User: The target is a bacterial alpha/beta fold hydrolase: MPEHPVTFSAGNLRLEGMYLRARSPKPQPAVICHPHPAYGGTMDNNVVMAAAGALQETGHSTLRFNFRGVGGSEGQYGGGTGEIEDVQAAIGFVLDEEGDVPVVLVGYSFGAWVTAKMLEGDDSVAHVILIAPPTAMFDLSPLLNDGRERSRHIIVGERDQFCDRESLQQIYDRLPEPKSMRVIPRADHFFFMHEDSLIEAIKEAVADHSPL
The starting minibinder is: MEEFQEAVDKAIKKAIKLYKNGKLSEEELAEVFYEAYKERQEARKKYYRRMRRRKDDDDDDDEFFRR

The two are predicted to dock like this:
Amino acid sequence: MPEHPVTFSAGNLRLEGMYLRARSPKPQPAVICHPHPAYGGTMDNNVVMAAAGALQETGHSTLRFNFRGVGGSEGQYGGGTGEIEDVQAAIGFVLDEEGDVPVVLVGYSFGAWVTAKMLEGDDSVAHVILIAPPTAMFDLSPLLNDGRERSRHIIVGERDQFCDRESLQQIYDRLPEPKSMRVIPRADHFFFMHEDSLIEAIKEAVADHSPL
Amino acid sequence: MEEFQEAVDKAIKKAIKLYKNGKLSEEELAEVFYEAYKERQEARKKYYRRMRRRKDDDDDDDEFFRR
């Protein structure tokens, strides 16, 4: 089934996305957050597309969407704060479509940072996948404020230029179970030429709770 | 090729340090990231073109004998 364009409201802003609804007796939609727009981030980014494909292959519905001020989405860059509302709206969209079901939330780079800040107030996300969290640039310690019951998975390239591995390890060690961290050999922050390994890491992260 | 990638990686790390010290703006750091992204994207295009061409040559030979 092909993805199709959708729009949804984040407060007064209309945001655009691409949605594929899986048919499953146990729906588990995934929402996928793109990297920083100033670095070329959109819902069509290679990592976002790889995550969508991986989750579709494991039976998840997927919504990839453009944050405020990106592509056809209204508004302007929110500095990481307004984007929290955008993630909440995207989750709201998939829950409106699929009912009160567990959500998989995937954030790549900037999207991982926004995800980390959003989780403290959220009751709907059952599984979190953080791809290339940029600990050399942003404070990812808000992950530690989140005490909700959910699985937490980190995927990072061995050569990620934007990751302070000591900081990431310190945060990971303090995260509650269940959790995992996968380091992809030779991959950098962009995962070019490593998208197959990234896809396998995403599938492993959801294997215990995949609809298929 | 590895020496070039190491130099780019060092430049990115220096830019991050300057940004954290207030000596580089967010816009200036974003430019460094965008250049790195463009370079990696071009390398990816070249890599997959070479991989596709090699597989086509191998598949043609194998498929002939399988028929």
């Amino acid at each position: 089934m092909p993805e199709h364009p959708v729009t949804f409201s984040a407060g007064n802003l209309r945001l655009e996305g691409m949605y594929l609804r899986a048919r499953s007796p146990k729906p588990q939609p995934a929402v996928i957050c793109h990297p920083h727009p100033a670095y070329g981030g959109t819902m069509d980014n290679n990592v976002v597309m790889a995550a969508a494909g991986a989750l579709q292959e494991t039976g998840h519905s997927t919504l990839r969407f453009n944050f405020r001020g990106v592509g056809g989405s209204e508004g302007q860059y929110g500095g990481g704060t307004g984007e929290i509302e955008d993630v909440q709206a995207a989750i709201g969209f998939v829950l409106d479509e699929e009912g009160d079901v567990p959500v998989v939330l995937v954030g790549y780079s900037f999207g991982a940072w926004v995800t980390a800040k959003m989780l403290e107030g959220d009751d709907s996300v059952a599984h979190v996948i953080l791809i290339a969290p940029p600990t050399a640039m942003f404070d990812l310690s808000p992950l530690l404020n989140d005490g909700r019951e959910r699985s937490r998975h980190i995927i990072v390239g061995e050569r990620d230029q934007f990751c302070d591995r000591e900081s990431l390890q310190q945060i990971y060690d303090r995260l509650p179970e269940p959790k995992s961290m996968r380091v992809i050999p030779r991959a950098d922050h962009f995962f070019f030429m490593h998208e197959d390994s990234l896809i396998e890491a995403i599938k492993e992260a959801v294997a215990d709770h995949s609809p298929l | 090729m590895e020496e070039f990638q190491e130099a780019v990686d060092k430049a990115i790390k220096k830019a991050i340090k300057l940004y954290k010290n207030g000596k580089l703006s967010e816009e200036e750091l974003a430019e460094v990231f965008y250049e790195a992204y463009k370079e990696r994207q071009e390398a990816r295009k070249k890599y997959y073109r070479r991989m596709r061409r090699r597989k086509d040559d191998d598949d043609d030979d194998d498929e002939f004998f399988r028929r």
Where do they meet?

Expert: The binder's first two helices cover a site made mostly of target loops, including Y39, M137, F162, F190 and F192, with polar Q161 and E195 alongside. No binder here has been made or assayed, so all structures and outcomes are computed.

User: Briefly, what do binder mutations D to G at position 9 and A to V at position 43 do?

Expert: They impair predicted binding, leaving no reliable pose. D9, in helix 1, hydrogen-bonds to target Q161, while A43, in helix 2, has no stable contact. Glycine cannot make that side-chain bond and tends to loosen helices, but either mutation could be responsible.

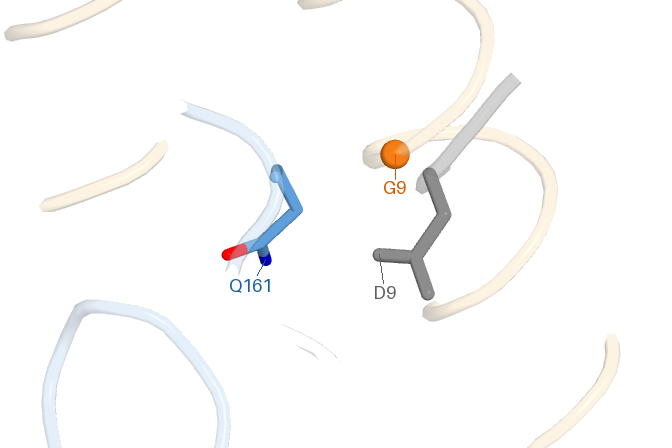
D to G at position 9 near Q161, with the old side chain gray, the new orange and target residues blue. Only one of the repeated predictions is pictured each time, with dashes for its possible hydrogen bonds; the text counts only contacts that most of the models share.

User: Do F to N at position 33 and Y to K at position 48 do anything?

Expert: Yes, they weaken modelled binding, and the pose becomes uncertain. In helix 2, F33 lies against target Y39, M137 and F162, and Y48 only grazes M193. Asparagine may cover that nonpolar patch poorly, though this step cannot separate the mutations.

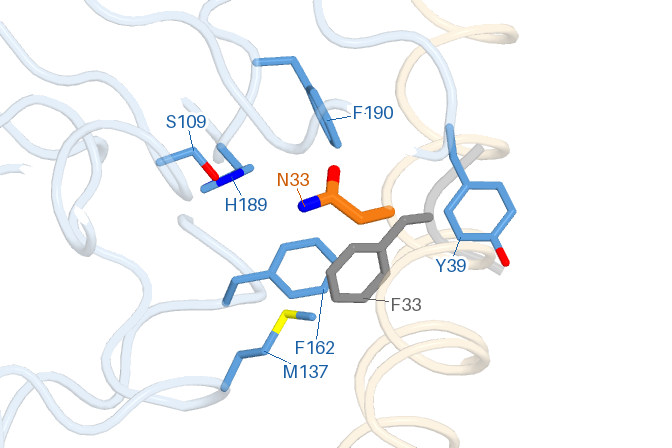
F to N at position 33, with target Y39, M137 and F162.

User: What's the effect of A to L at position 30?

Expert: Positive, by prediction, so it becomes the current lead. Alanine touches target A38 and Y39, whereas leucine reaches from helix 2 to H36 and M137, probably burying more nonpolar surface. Binder Y19 gains a hydrogen bond to the M137 backbone, while E26 loses one to target Y77.

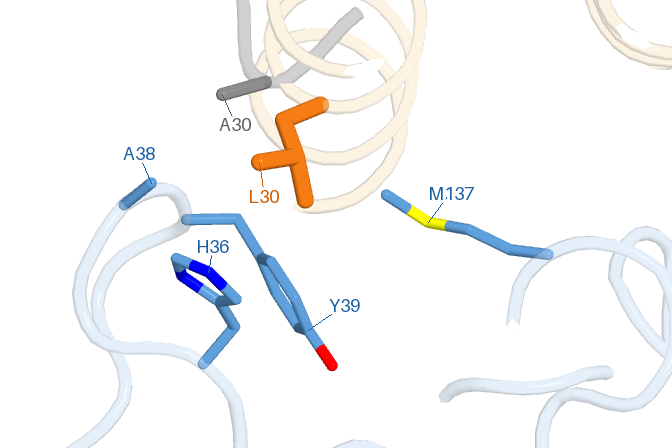
A to L at position 30, with target H36, A38, Y39 and M137.

User: What would you expect from Y to E at position 19 with R to L at position 44?

Expert: Expect much weaker binding, with no dependable pose. Y19, in helix 1, holds target M137, while R44, in helix 2, rests on F192 and forms a salt bridge with E195. Glutamate lacks the ring and leucine the charge, and either loss could matter.

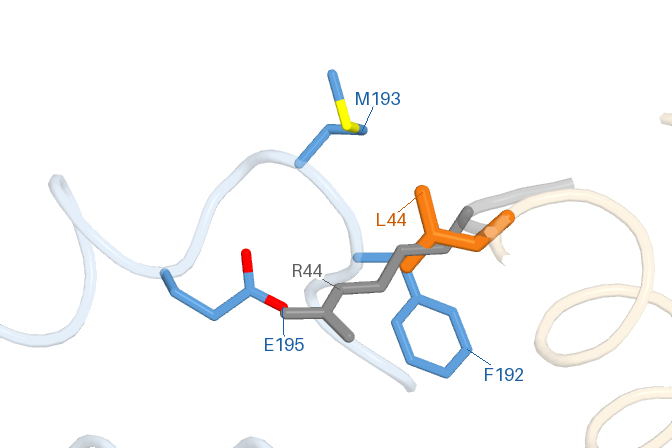
R to L at position 44, with target F192, M193 and E195.

User: Is binding lost with K to R at position 13?

Expert: No, predicted binding is preserved, and the current lead stays. Neither side chain engages the target steadily from helix 1. Binder L30 picks up target A38, and Y19 loses its hydrogen bond.

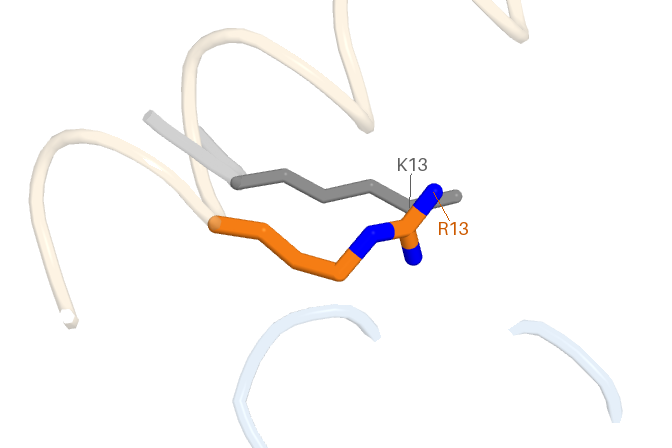
K to R at position 13, with no target residue close enough to draw.

User: Would F to Y at position 64 and R to Y at position 67 destabilise the complex?

Expert: No, its predicted stability stays about the same, so neither is kept. These positions, in helix 3 and the tail, have no lasting target contact before or after. Binder Y19's hydrogen bond disappears again, apparently at little cost.

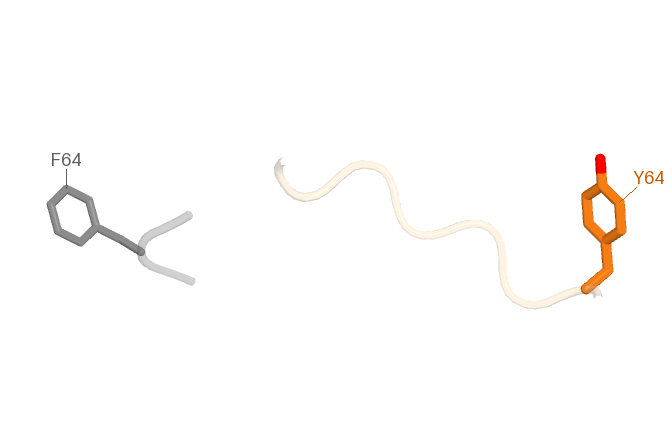
F to Y at position 64, the old binder overlaid on the new pose, with no target residue nearby.

User: Briefly, how about I to V at position 16 with Y to R at position 37?

Expert: No real effect is predicted, and the current lead stands. In helix 1, the shorter valine keeps target F162 but lets go of A136. In helix 2, arginine retains tyrosine's contacts with F190 and F192 but loses Y39, while binder R44 gains target M193.

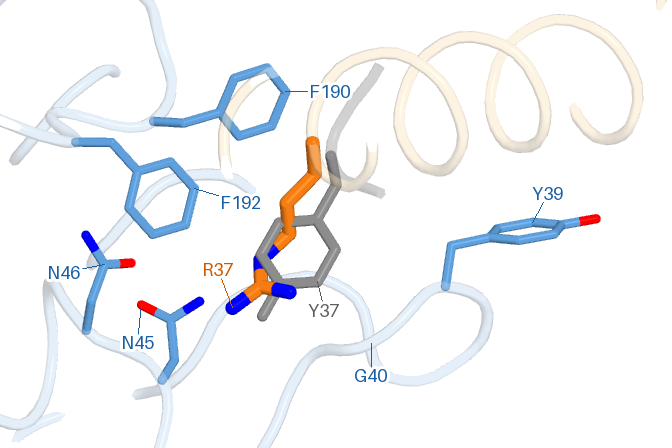
Y to R at position 37, with target Y39, F190 and F192.

User: Do F to E at position 33 and F to Y at position 64 change anything?

Expert: Yes, they strengthen predicted binding, and both enter the current lead. E33 gives up target Y39 and M137, keeps F162 and adds F190. Y64 makes no steady contact and was in an earlier neutral pair, so glutamate is the likelier cause. Its extra carbon may fit between the rings better than asparagine, but the contacts don't explain why it would beat phenylalanine.

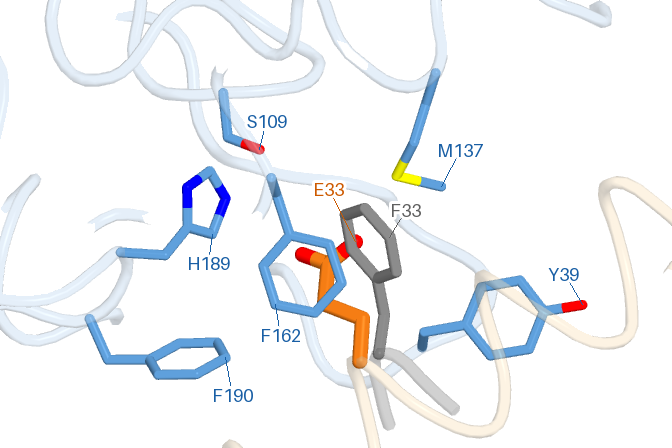
F to E at position 33, with target Y39, M137, F162 and F190.

User: What's the effect of K to N at position 20 with Q to T at position 41?

Expert: Strongly negative in the prediction, which finds no trustworthy pose. K20, in helix 1, forms a salt bridge with target D164, and Q41, in helix 2, leans on F192. Both replacements are shorter and asparagine is uncharged, but their effects cannot be separated.

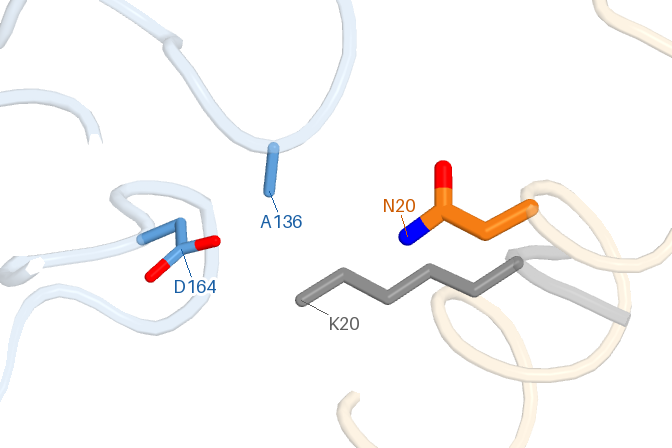
K to N at position 20, with target A136 and D164.

User: What would you expect from Y to R at position 37 with R to V at position 40?

Expert: Expect stronger binding, and both join the current lead. R37 trades target F192 for P35, keeps F190 and hydrogen-bonds to Y108. V40, also in helix 2, drops arginine's salt bridge with D188 but stays against F190 and F192. Binder M1, F4 and Q5 now gather around F192, perhaps because valine leaves room, while Y19 and K20 lose their holds on target M137 and D164. Neither mutation earns the credit alone.

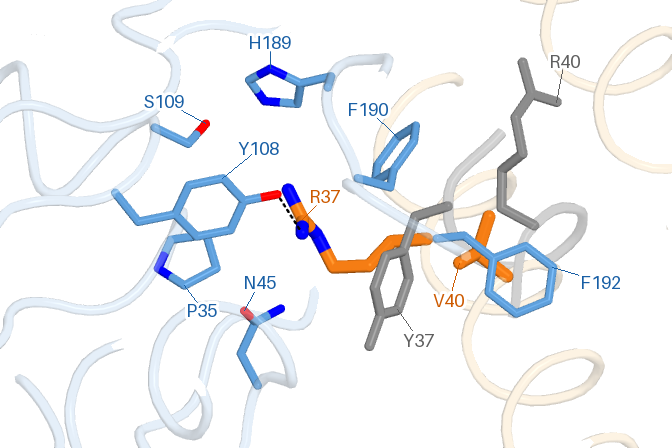
Y to R at position 37 and R to V at position 40, with target P35, Y108, F190 and F192.

User: Is binding lost with R to N at position 66 and R to Y at position 67?

Expert: No, it holds in the model, and the current lead is unchanged. These C-terminal residues make no stable target contact in either form.

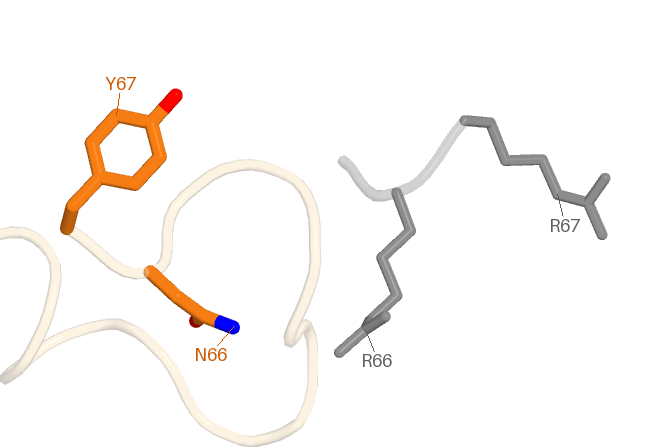
R to N at position 66 and R to Y at position 67, the old binder overlaid on the new pose, with no target residue nearby.

User: Would R to K at position 44 destabilise the complex?

Expert: Yes, it is predicted to be greatly destabilised. Lysine keeps target F192 and the E195 salt bridge but loses N46 and the close fit against E195, and binder F4 leaves F192. Charge alone seems insufficient, so arginine's broad, flat tip probably matters.

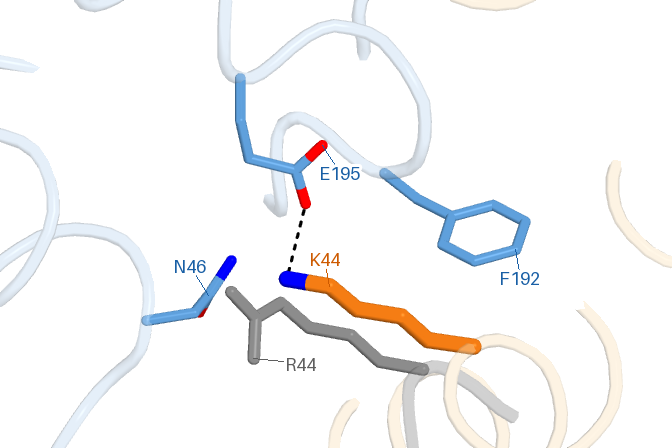
R to K at position 44, with target N46, F192 and E195.

User: Briefly, what about A to L at position 43 with R to Y at position 67?

Expert: They sharply impair predicted binding. A43 now sits against target F192, which leucine only brushes. Binder F4 loses F192, and R44 loses N46. Y67 has no steady contact and was harmless in earlier pairs, so crowding by leucine is the likely cause.

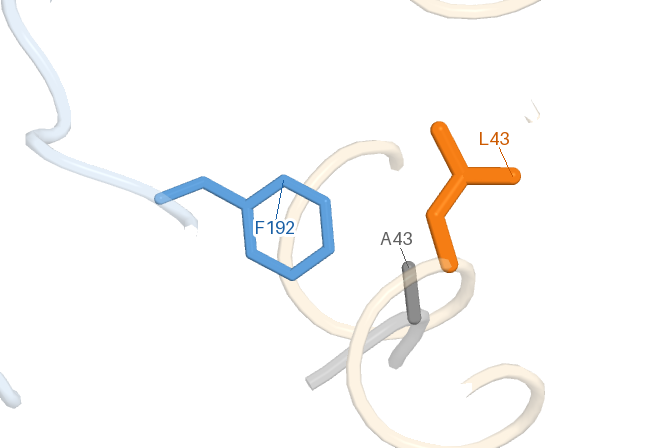
A to L at position 43, with target F192.

User: Do E to R at position 33 and R to N at position 44 do anything?

Expert: Yes, they weaken modelled binding, and the pose shifts. R33 keeps target F162 and F190 and adds hydrogen bonds to the H36 and A38 backbone, but N44 exchanges N46, F192 and E195 for M193. Binder M1, F4 and Q5 leave F192, with E2 and Q5 moving to R159. Losing R44 is a plausible cause, given the lysine result.

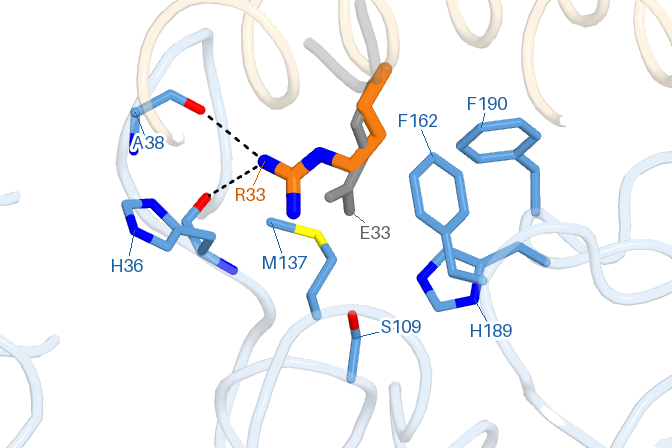
E to R at position 33, with target H36, A38, F162 and F190.

User: What's the effect of K to R at position 13 with R to Y at position 67?

Expert: Neutral, by prediction, so neither is adopted. Where K13 skims target Q161, R13 rests on it and hydrogen-bonds to the R159 backbone. Y67 newly reaches target M49 and A50. Extra contacts evidently need not improve a design.

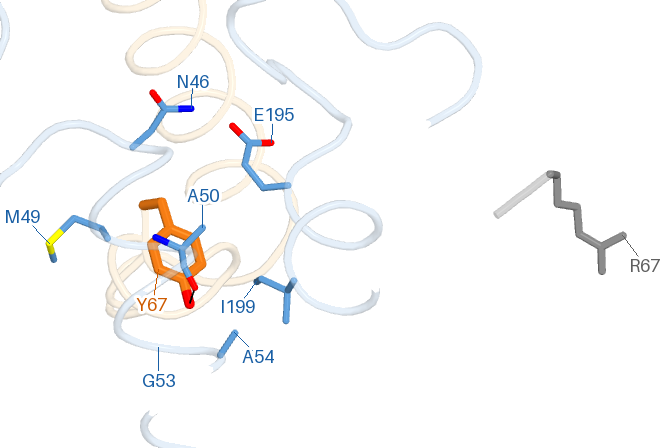
R to Y at position 67, the old binder overlaid on the new pose, with target M49 and A50.

User: What would you expect from V to T at position 40?

Expert: Expect far weaker binding. Threonine keeps target F192 but loses F190, and binder F4 and Q5 slip off F192. New polar links from binder E2 to R159 and Q5 to D188 don't compensate. The side chains are similar in shape, so a hydroxyl between aromatic rings is probably the problem.

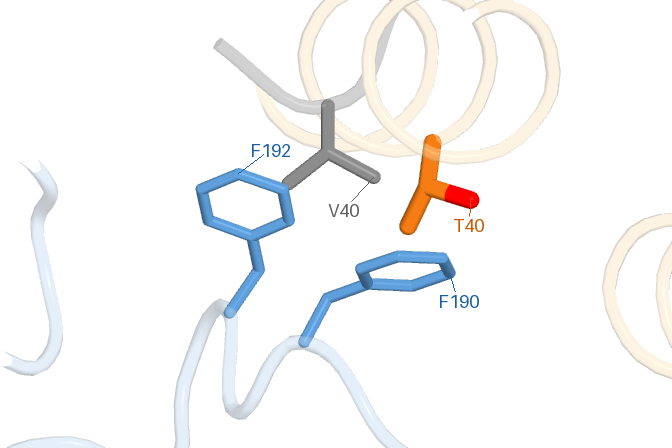
V to T at position 40, with target F190 and F192.

User: Is binding lost with D to Y at position 9 and Y to E at position 48?

Expert: Yes, predicted binding declines steeply. Y9 lies against target R159 and Q161 without aspartate's hydrogen bond. E48 loses tyrosine's slight contact with E195 and may repel it. Binder F4 and A43 lose F192, and R44 loses N46, despite new salt bridges elsewhere. Either mutation could be responsible.

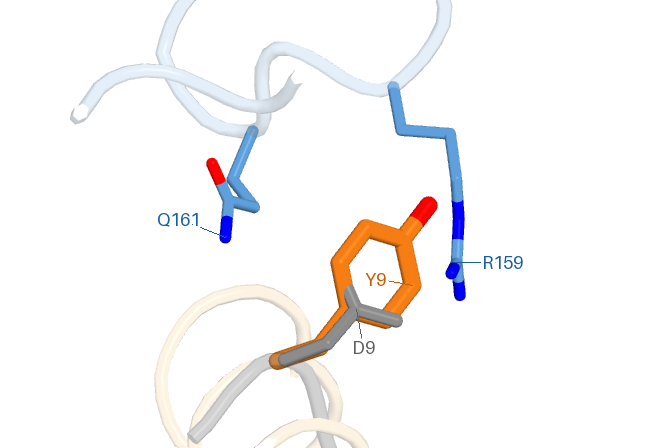
D to Y at position 9, with target R159 and Q161.

User: Which design comes out best?

Expert: The current lead, carrying L30, E33, R37, V40 and Y64, has a confident modelled interface and is predicted to bind far better than the start: MEEFQEAVDKAIKKAIKLYKNGKLSEEELLEVEYEARKEVQEARKKYYRRMRRRKDDDDDDDEYFRR

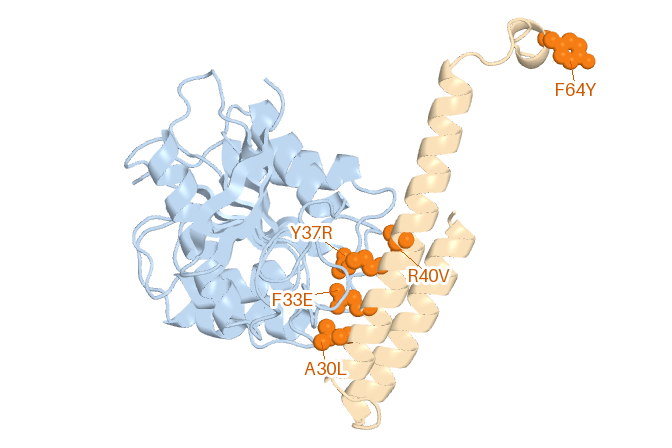
The final complex, target pale blue and binder pale orange, with mutated side chains as orange spheres.

User: So what does this target want from a binder?

Expert: The predictions favor close, nonpolar cover for its aromatic loops: valine at 40 against target F190 and F192, and a small alanine at 43, with binder M1, F4 and Q5 also around F192. Leucine at 30 suits target H36, Y39 and M137, while binder I12, I16 and L29 cover F162.

Among polar residues, the clearest preference is arginine at 44, meeting target N46, F192 and E195. Paired mutations give more tentative support to glutamate at 33 beside F162 and F190, arginine at 37 reaching Y108, and aspartate at 9 bonding to Q161.

The predictions argue against threonine at 40, probably against bulk at 43, and against replacing R44, even with lysine. Changes at position 13 or the C-terminus offer little.